# Substitutions in a minibinder against Helicobacter xanthine-guanine phosphoribosyltransferase

The target is xanthine-guanine phosphoribosyltransferase from Helicobacter.

Target sequence: MRLYYGYNEFRQDVVDLAKMVEANFKPQAIVSILRGGMTLAHFLGLYWDMKEVYAINASSYSTDRKQGELHIENIPQLKPAHKEILVVDEIVDSGRSFLGVMEILKQRYPDAHFKSAVLFAHKGAHFQADYTLKEATSWIDFFWEVDTQGDYIA

Starting binder sequence: DDDDDYRIILIRQQGDSARVEDIPLSEALALVEETGDATEVETDNGDIRITIVPVSEGDDPYTLIIVKKN

All structures and binding outcomes here are computed predictions, with no experimental measurements behind them.

## D to G at position 16 and D to L at position 22

With the starting design as the baseline, D to G at position 16 and D to L at position 22 together lower predicted affinity. In the starting binder, loop residue D16 forms backbone hydrogen bonds with the target's N74 and I75 and a salt bridge with its R108. Binder D22, on strand 2, pairs with target R96.

The mutant cannot be placed on the target with confidence, so its contacts are unknown. Removing both carboxylates plausibly costs the attraction to these arginines, and glycine may loosen the loop, but neither substitution can be blamed alone. The starting design remains the running best.

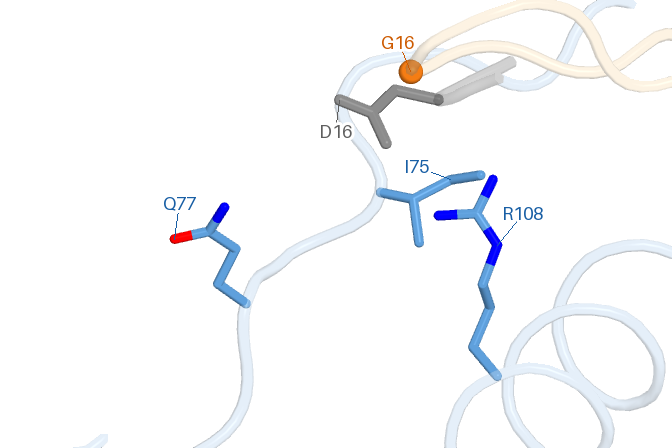
D to G at binder position 16, with the old side chain in gray, the new residue in orange and target residues I75, Q77 and R108 in blue. The close-ups each come from a single predicted structure, whose polar contacts are dashed; the text follows the consensus of the predictions, so the two can differ.

## K to L at position 69

For the mutant with K to L at position 69, predicted binding persists essentially unchanged. Binder K69, on strand 5, rests against the target's H126, and leucine does the same. Lysine's hydrocarbon stem and leucine's branched side chain can both cover part of a histidine ring, which may explain why the charge is dispensable in this design. Lysine stays.

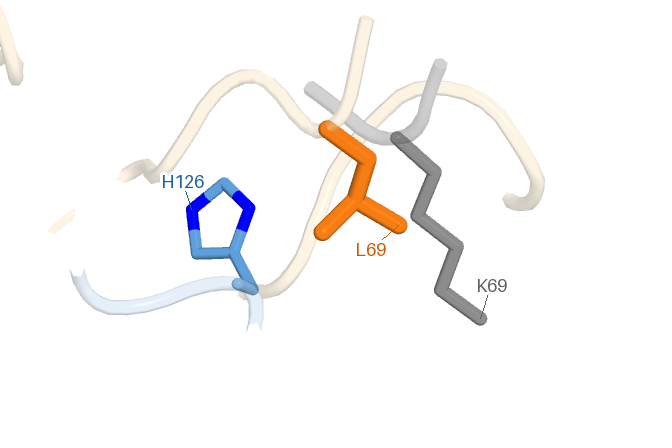
K to L at binder position 69, shown with target H126.

## R to M at position 7 and P to H at position 54

Predicted binding improves after R to M at position 7 and P to H at position 54. On binder strand 1, R7 touches target S94 and H126, hydrogen bonding to the backbone of the first and also to the second, but it brings a positive charge close to target R96. Methionine gives up those bonds and lies against G95, R96, L99 and H126. A flexible, neutral side chain probably suits this patch because it fills space without repelling the arginine.

On binder strand 4, P54 has no lasting contact with the target, whereas H54 hydrogen bonds to the helix residues E103 and Q107 and leans against Q107. Elsewhere, binder K69 gains a hydrogen bond to the backbone of target G124, while binder I11 loses contact with G100 and binder R49 loses its salt bridge to E103. Either substitution could account for the gain, and both enter the running best.

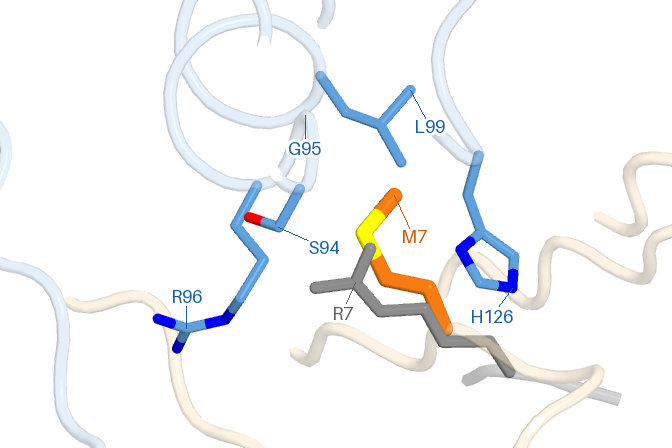
R to M at binder position 7, shown with target S94, G95, R96, L99 and H126.

## D to E at position 5 and N to A at position 45

D to E at position 5 and N to A at position 45 keep predicted affinity near that of the running best. Both lie in binder loops. The backbone of D5 hydrogen bonds to target H126, while E5 only grazes it, and neither N45 nor A45 engages the target consistently. Binder Q13 and H54 gain packing against target I104 and E103, respectively, as binder M7 leaves L99. These small shifts may offset one another, and neither substitution is kept.

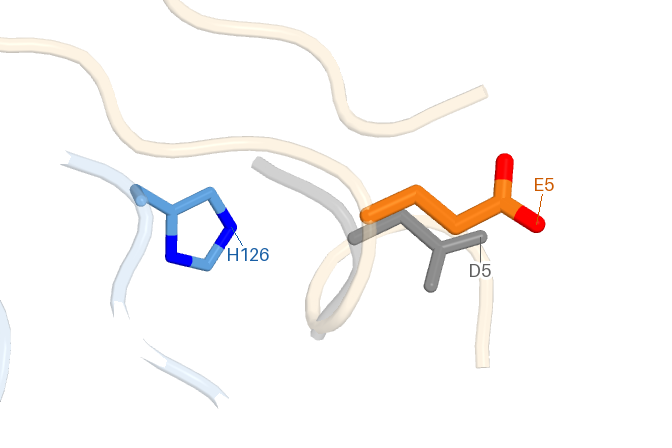
D to E at binder position 5, shown with target H126.

## N to K at position 45

With N to K at position 45, modelled binding stays about the same. Like asparagine and alanine before it, lysine finds no regular partner on the target from this loop. The added charge apparently has little to act on, and N45 is retained.

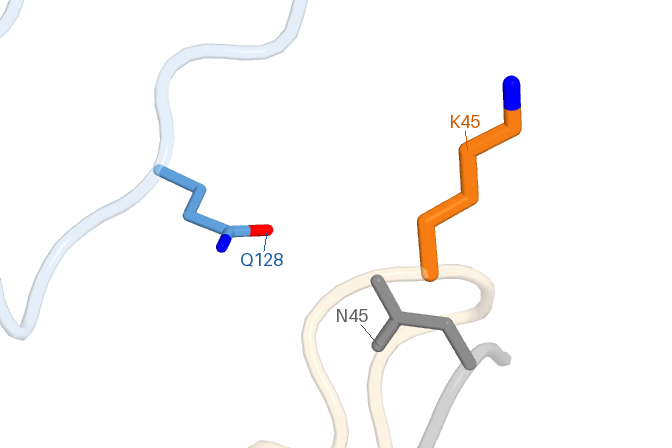
N to K at binder position 45, shown with target Q128.

## E to D at position 57

Predicted binding after E to D at position 57 is essentially unchanged. The substitution shortens an acidic side chain in a binder loop, and neither form holds a contact with the target. The running best keeps E57.

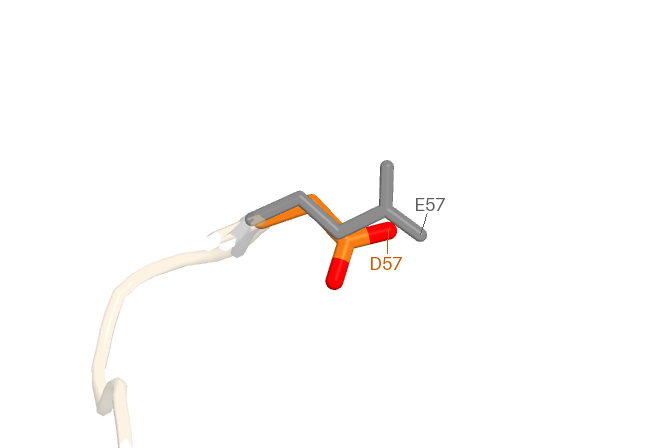
E to D at binder position 57, with no target residue near enough to draw.

## Y to T at position 6 and I to T at position 52

Against the running best, Y to T at position 6 and I to T at position 52 leave predicted affinity roughly at baseline. Binder Y6, on strand 1, only brushes target H126, while T6 hydrogen bonds to it through the backbone. On strand 4, I52 has a marginal contact with target E103 that the smaller, more polar threonine loses. Binder I65 also slips away from target L99. The new bond may balance the lost packing, or all these contacts may matter little. The pair is not carried forward.

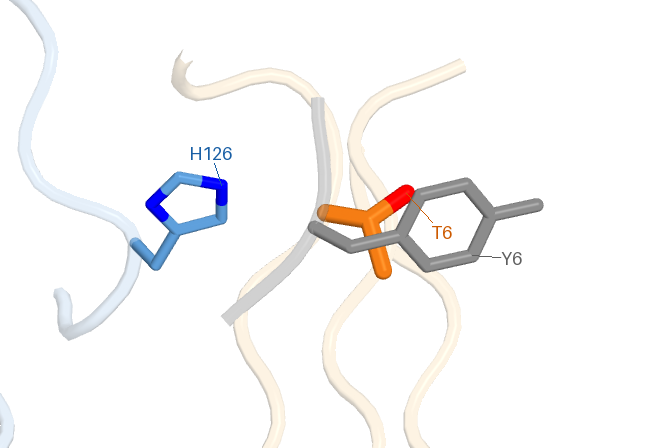
Y to T at binder position 6, shown with target H126.

## Y to R at position 6

For the mutant with Y to R at position 6, computed binding holds about level. Arginine skims target H126 just as tyrosine does, and a new contact between binder V67 and target L99 brings no clear benefit. With aromatic, small polar and charged residues all tolerated, the side chain here seems to contribute little. Y6 stays.

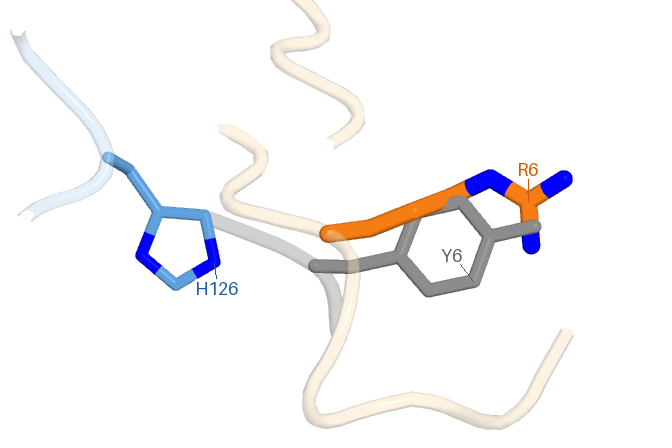
Y to R at binder position 6, shown with target H126.

## I to L at position 48

Predicted binding improves after I to L at position 48. Isoleucine, on binder strand 4, hardly reaches target H126, whereas leucine settles against both H126 and F127. The two side chains have the same volume, but leucine branches one carbon farther from the backbone, which probably brings its methyl groups within reach of this aromatic loop.

Binder T43 also gains packing and a hydrogen bond with target Q128, and binder K69 now lies against target G124. Shape can evidently matter even when size and polarity are fixed. L48 joins the running best.

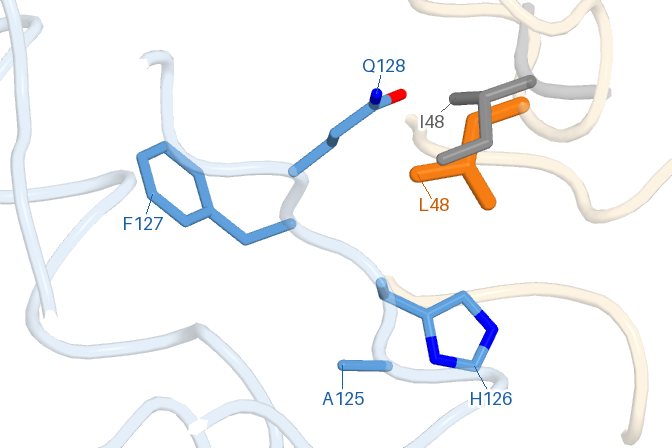
I to L at binder position 48, shown with target A125, H126, F127 and Q128.

## K to E at position 69

With the running best as the baseline, K to E at position 69 lowers predicted affinity. Binder K69 now hydrogen bonds to the backbone of target G124 and rests against G124 and H126. Glutamate retains only a faint touch on H126, and binder T43 loses its hold on target Q128.

Glutamate cannot donate a hydrogen bond to a backbone carbonyl, but neither can leucine, which was tolerated in the earlier design. A reading that fits both mutants is that this site needs nonpolar surface against H126 and accommodates a carboxylate poorly. K69 is retained.

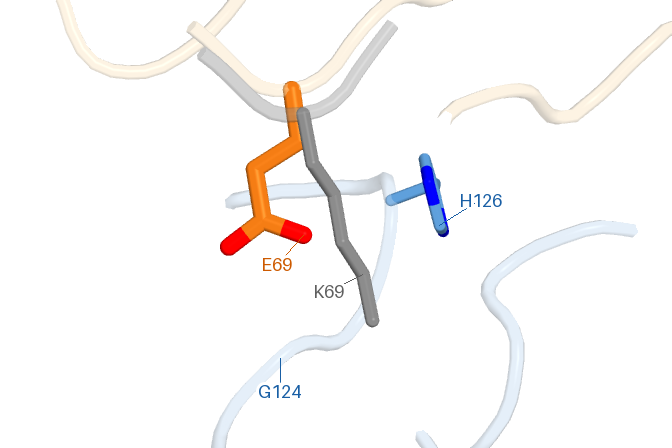
K to E at binder position 69, shown with target G124 and H126.

## V to T at position 41

For the mutant with V to T at position 41, binding is predicted to improve. Threonine exchanges a methyl group for a hydroxyl on binder strand 3, but neither residue makes sustained contact with the target.

The differences appear elsewhere. Binder M7 gains contact with target S94, binder V20 with R96, and binder D47 hydrogen bonds to Q128. Meanwhile, binder T43 releases Q128 and binder D16 loses its backbone bond to I75. A small change in how the binder sits is possible, though the contacts do not explain the gain. T41 is carried forward.

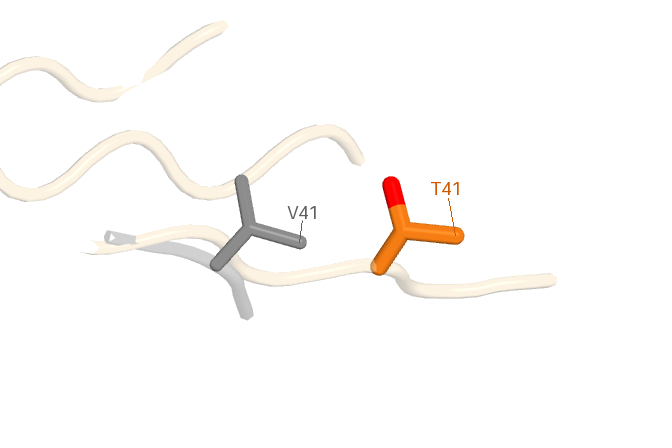
V to T at binder position 41, with the old binder laid onto the new pose and no target residue near enough to draw.

## M to F at position 7 and A to K at position 18

Modelled binding after M to F at position 7 and A to K at position 18 is about the same. Phenylalanine keeps methionine's contacts with target R96 and H126 and trades S94 for L99, suggesting that either large nonpolar residue can serve. On binder strand 2, K18 preserves alanine's backbone hydrogen bond to target I72 and its contact with I104.

Binder S17 gains a hydrogen bond to target H71. Against that, the binder loses I11's packing with E103, Q13's hydrogen bond to Q107 and D16's salt bridge to R108. The running best keeps M7 and A18.

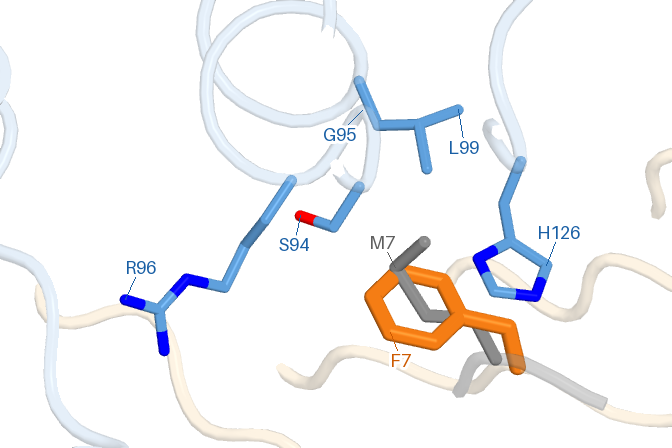
M to F at binder position 7, shown with target S94, G95, R96, L99 and H126.

## R to H at position 19 and E to G at position 21

R to H at position 19 and E to G at position 21 sharply lower predicted affinity relative to the running best. Both sit on binder strand 2, which pairs with a strand of the target. R19 lies across target E69 and H71 and forms a salt bridge with E69. Histidine still touches H71 but offers E69 only a hydrogen bond. Binder E21 lies against target K66 and pairs with its charge, whereas glycine merely grazes E69. Binder V20 also loses contact with target R96.

Removing E21 relieves a like-charge encounter with target E69, but that seems poor compensation for the lost salt bridges. Glycine may also destabilize the strand. The two effects cannot be separated, and both substitutions are dropped.

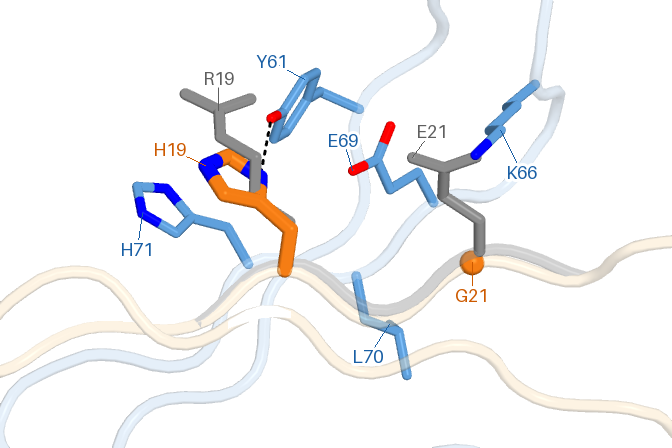
R to H at binder position 19 and E to G at position 21, shown with target Y61, K66, E69, L70 and H71.

## M to G at position 7

With M to G at position 7, predicted binding deteriorates severely. Methionine spans target S94, R96 and H126, while glycine is left with a glancing contact to H126. The losses spread: binder L48 leaves H126, and binder Q13 and D47 lose their hydrogen bonds to Q107 and Q128.

Arginine, methionine and phenylalanine all supply bulk here. Glycine probably leaves a gap and makes strand 1 more flexible, disturbing the fit beyond its own site. M7 stays.

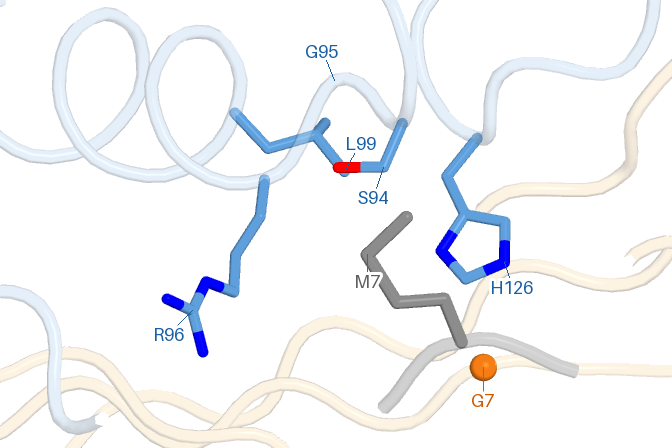
M to G at binder position 7, shown with target S94, G95, R96, L99 and H126.

## I to L at position 9 and I to V at position 52

Predicted binding improves after I to L at position 9 and I to V at position 52. On binder strand 1, L9 meets target R96 and L99 as isoleucine does. On strand 4, V52 preserves the contact with target E103. Binder Q13 gains packing against I104 and binder D16 recovers its backbone bond to I75, while binder V20 loses contact with R96.

Since both positions keep their partners, a subtly better fit against the target helix is plausible, but the contacts do not show which substitution helps. Both enter the running best.

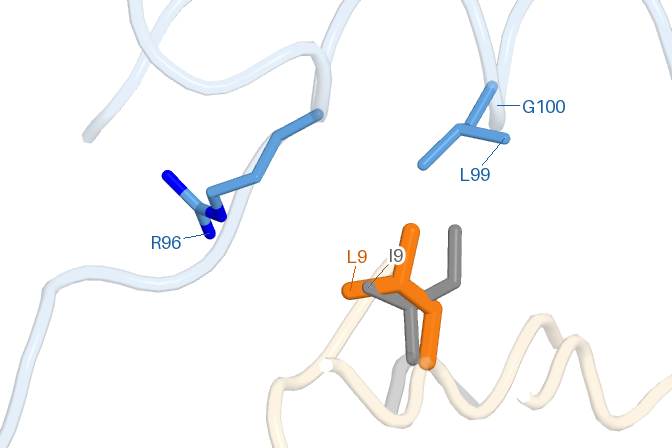
I to L at binder position 9, shown with target R96, L99 and G100.

## E to D at position 57

On the updated running best, E to D at position 57 again keeps predicted affinity near baseline. Neither acidic side chain engages the target from this loop, so its length seems unimportant. E57 is retained.

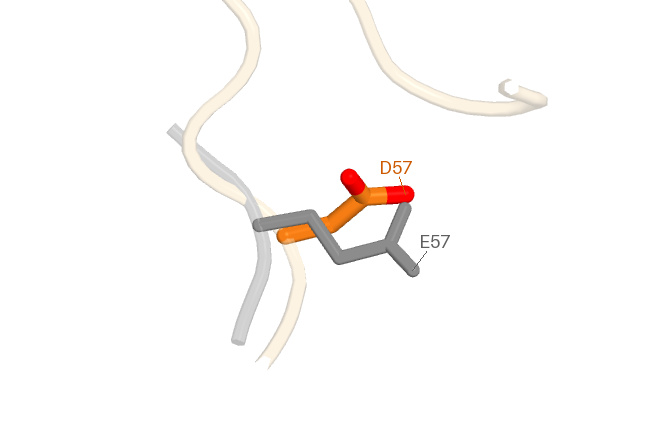
E to D at binder position 57, where no target residue lies close enough to be shown.

## The final design

The best design overall carries M7, L9, T41, L48, V52 and H54. It is predicted to bind far better than the starting design, and its interface is modelled with confidence.

Final binder sequence: DDDDDYMILLIRQQGDSARVEDIPLSEALALVEETGDATETETDNGDLRITVVHVSEGDDPYTLIIVKKN

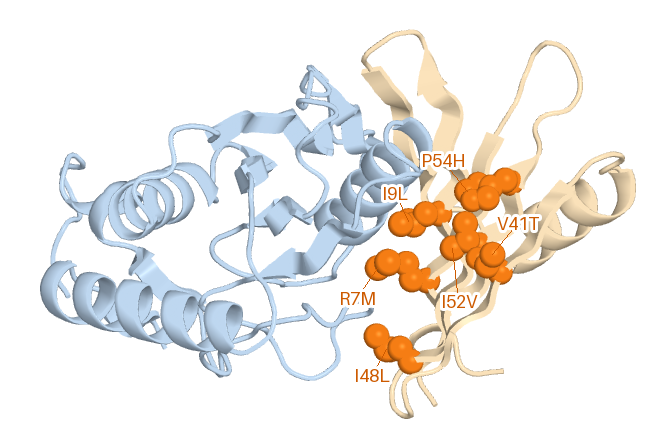
The final complex, with the target in pale blue, the binder in pale orange and the side chains that differ from the start as orange spheres.

## What this target wants from a binder

The predictions favor a binder that pairs with the target's strand and adjoining loop, with backbone hydrogen bonds from binder D16, A18 and V20 to target N74, I75, I72 and L70. Complementary charges line this edge: binder R19 beside target E69, E21 with K66, and D22 with R96.

Against the target helix, the favored designs place nonpolar side chains at binder positions 7, 9, 11, 52, 65 and 67, covering L99, I104 and the stems of R96 and E103. Position 7 calls for a large, preferably neutral residue such as methionine or phenylalanine. Polar binder residues Q13, H54 and T63 supply hydrogen bonds to target Q107, with H54 also bonding to E103. At the target loop from G124 to Q128, the predictions favor leucine over isoleucine at binder position 48 and a side chain with nonpolar surface, such as lysine, at position 69.

The changes to avoid, as modelled, are glycine at binder position 7, glutamate at 69, and the joint removal of the charges at 16 and 22 or at 19 and 21. Binder positions 5, 6, 45 and 57 appear tolerant of the substitutions tried, while the preference for threonine at 41 shows that a residue outside the interface can still affect predicted binding.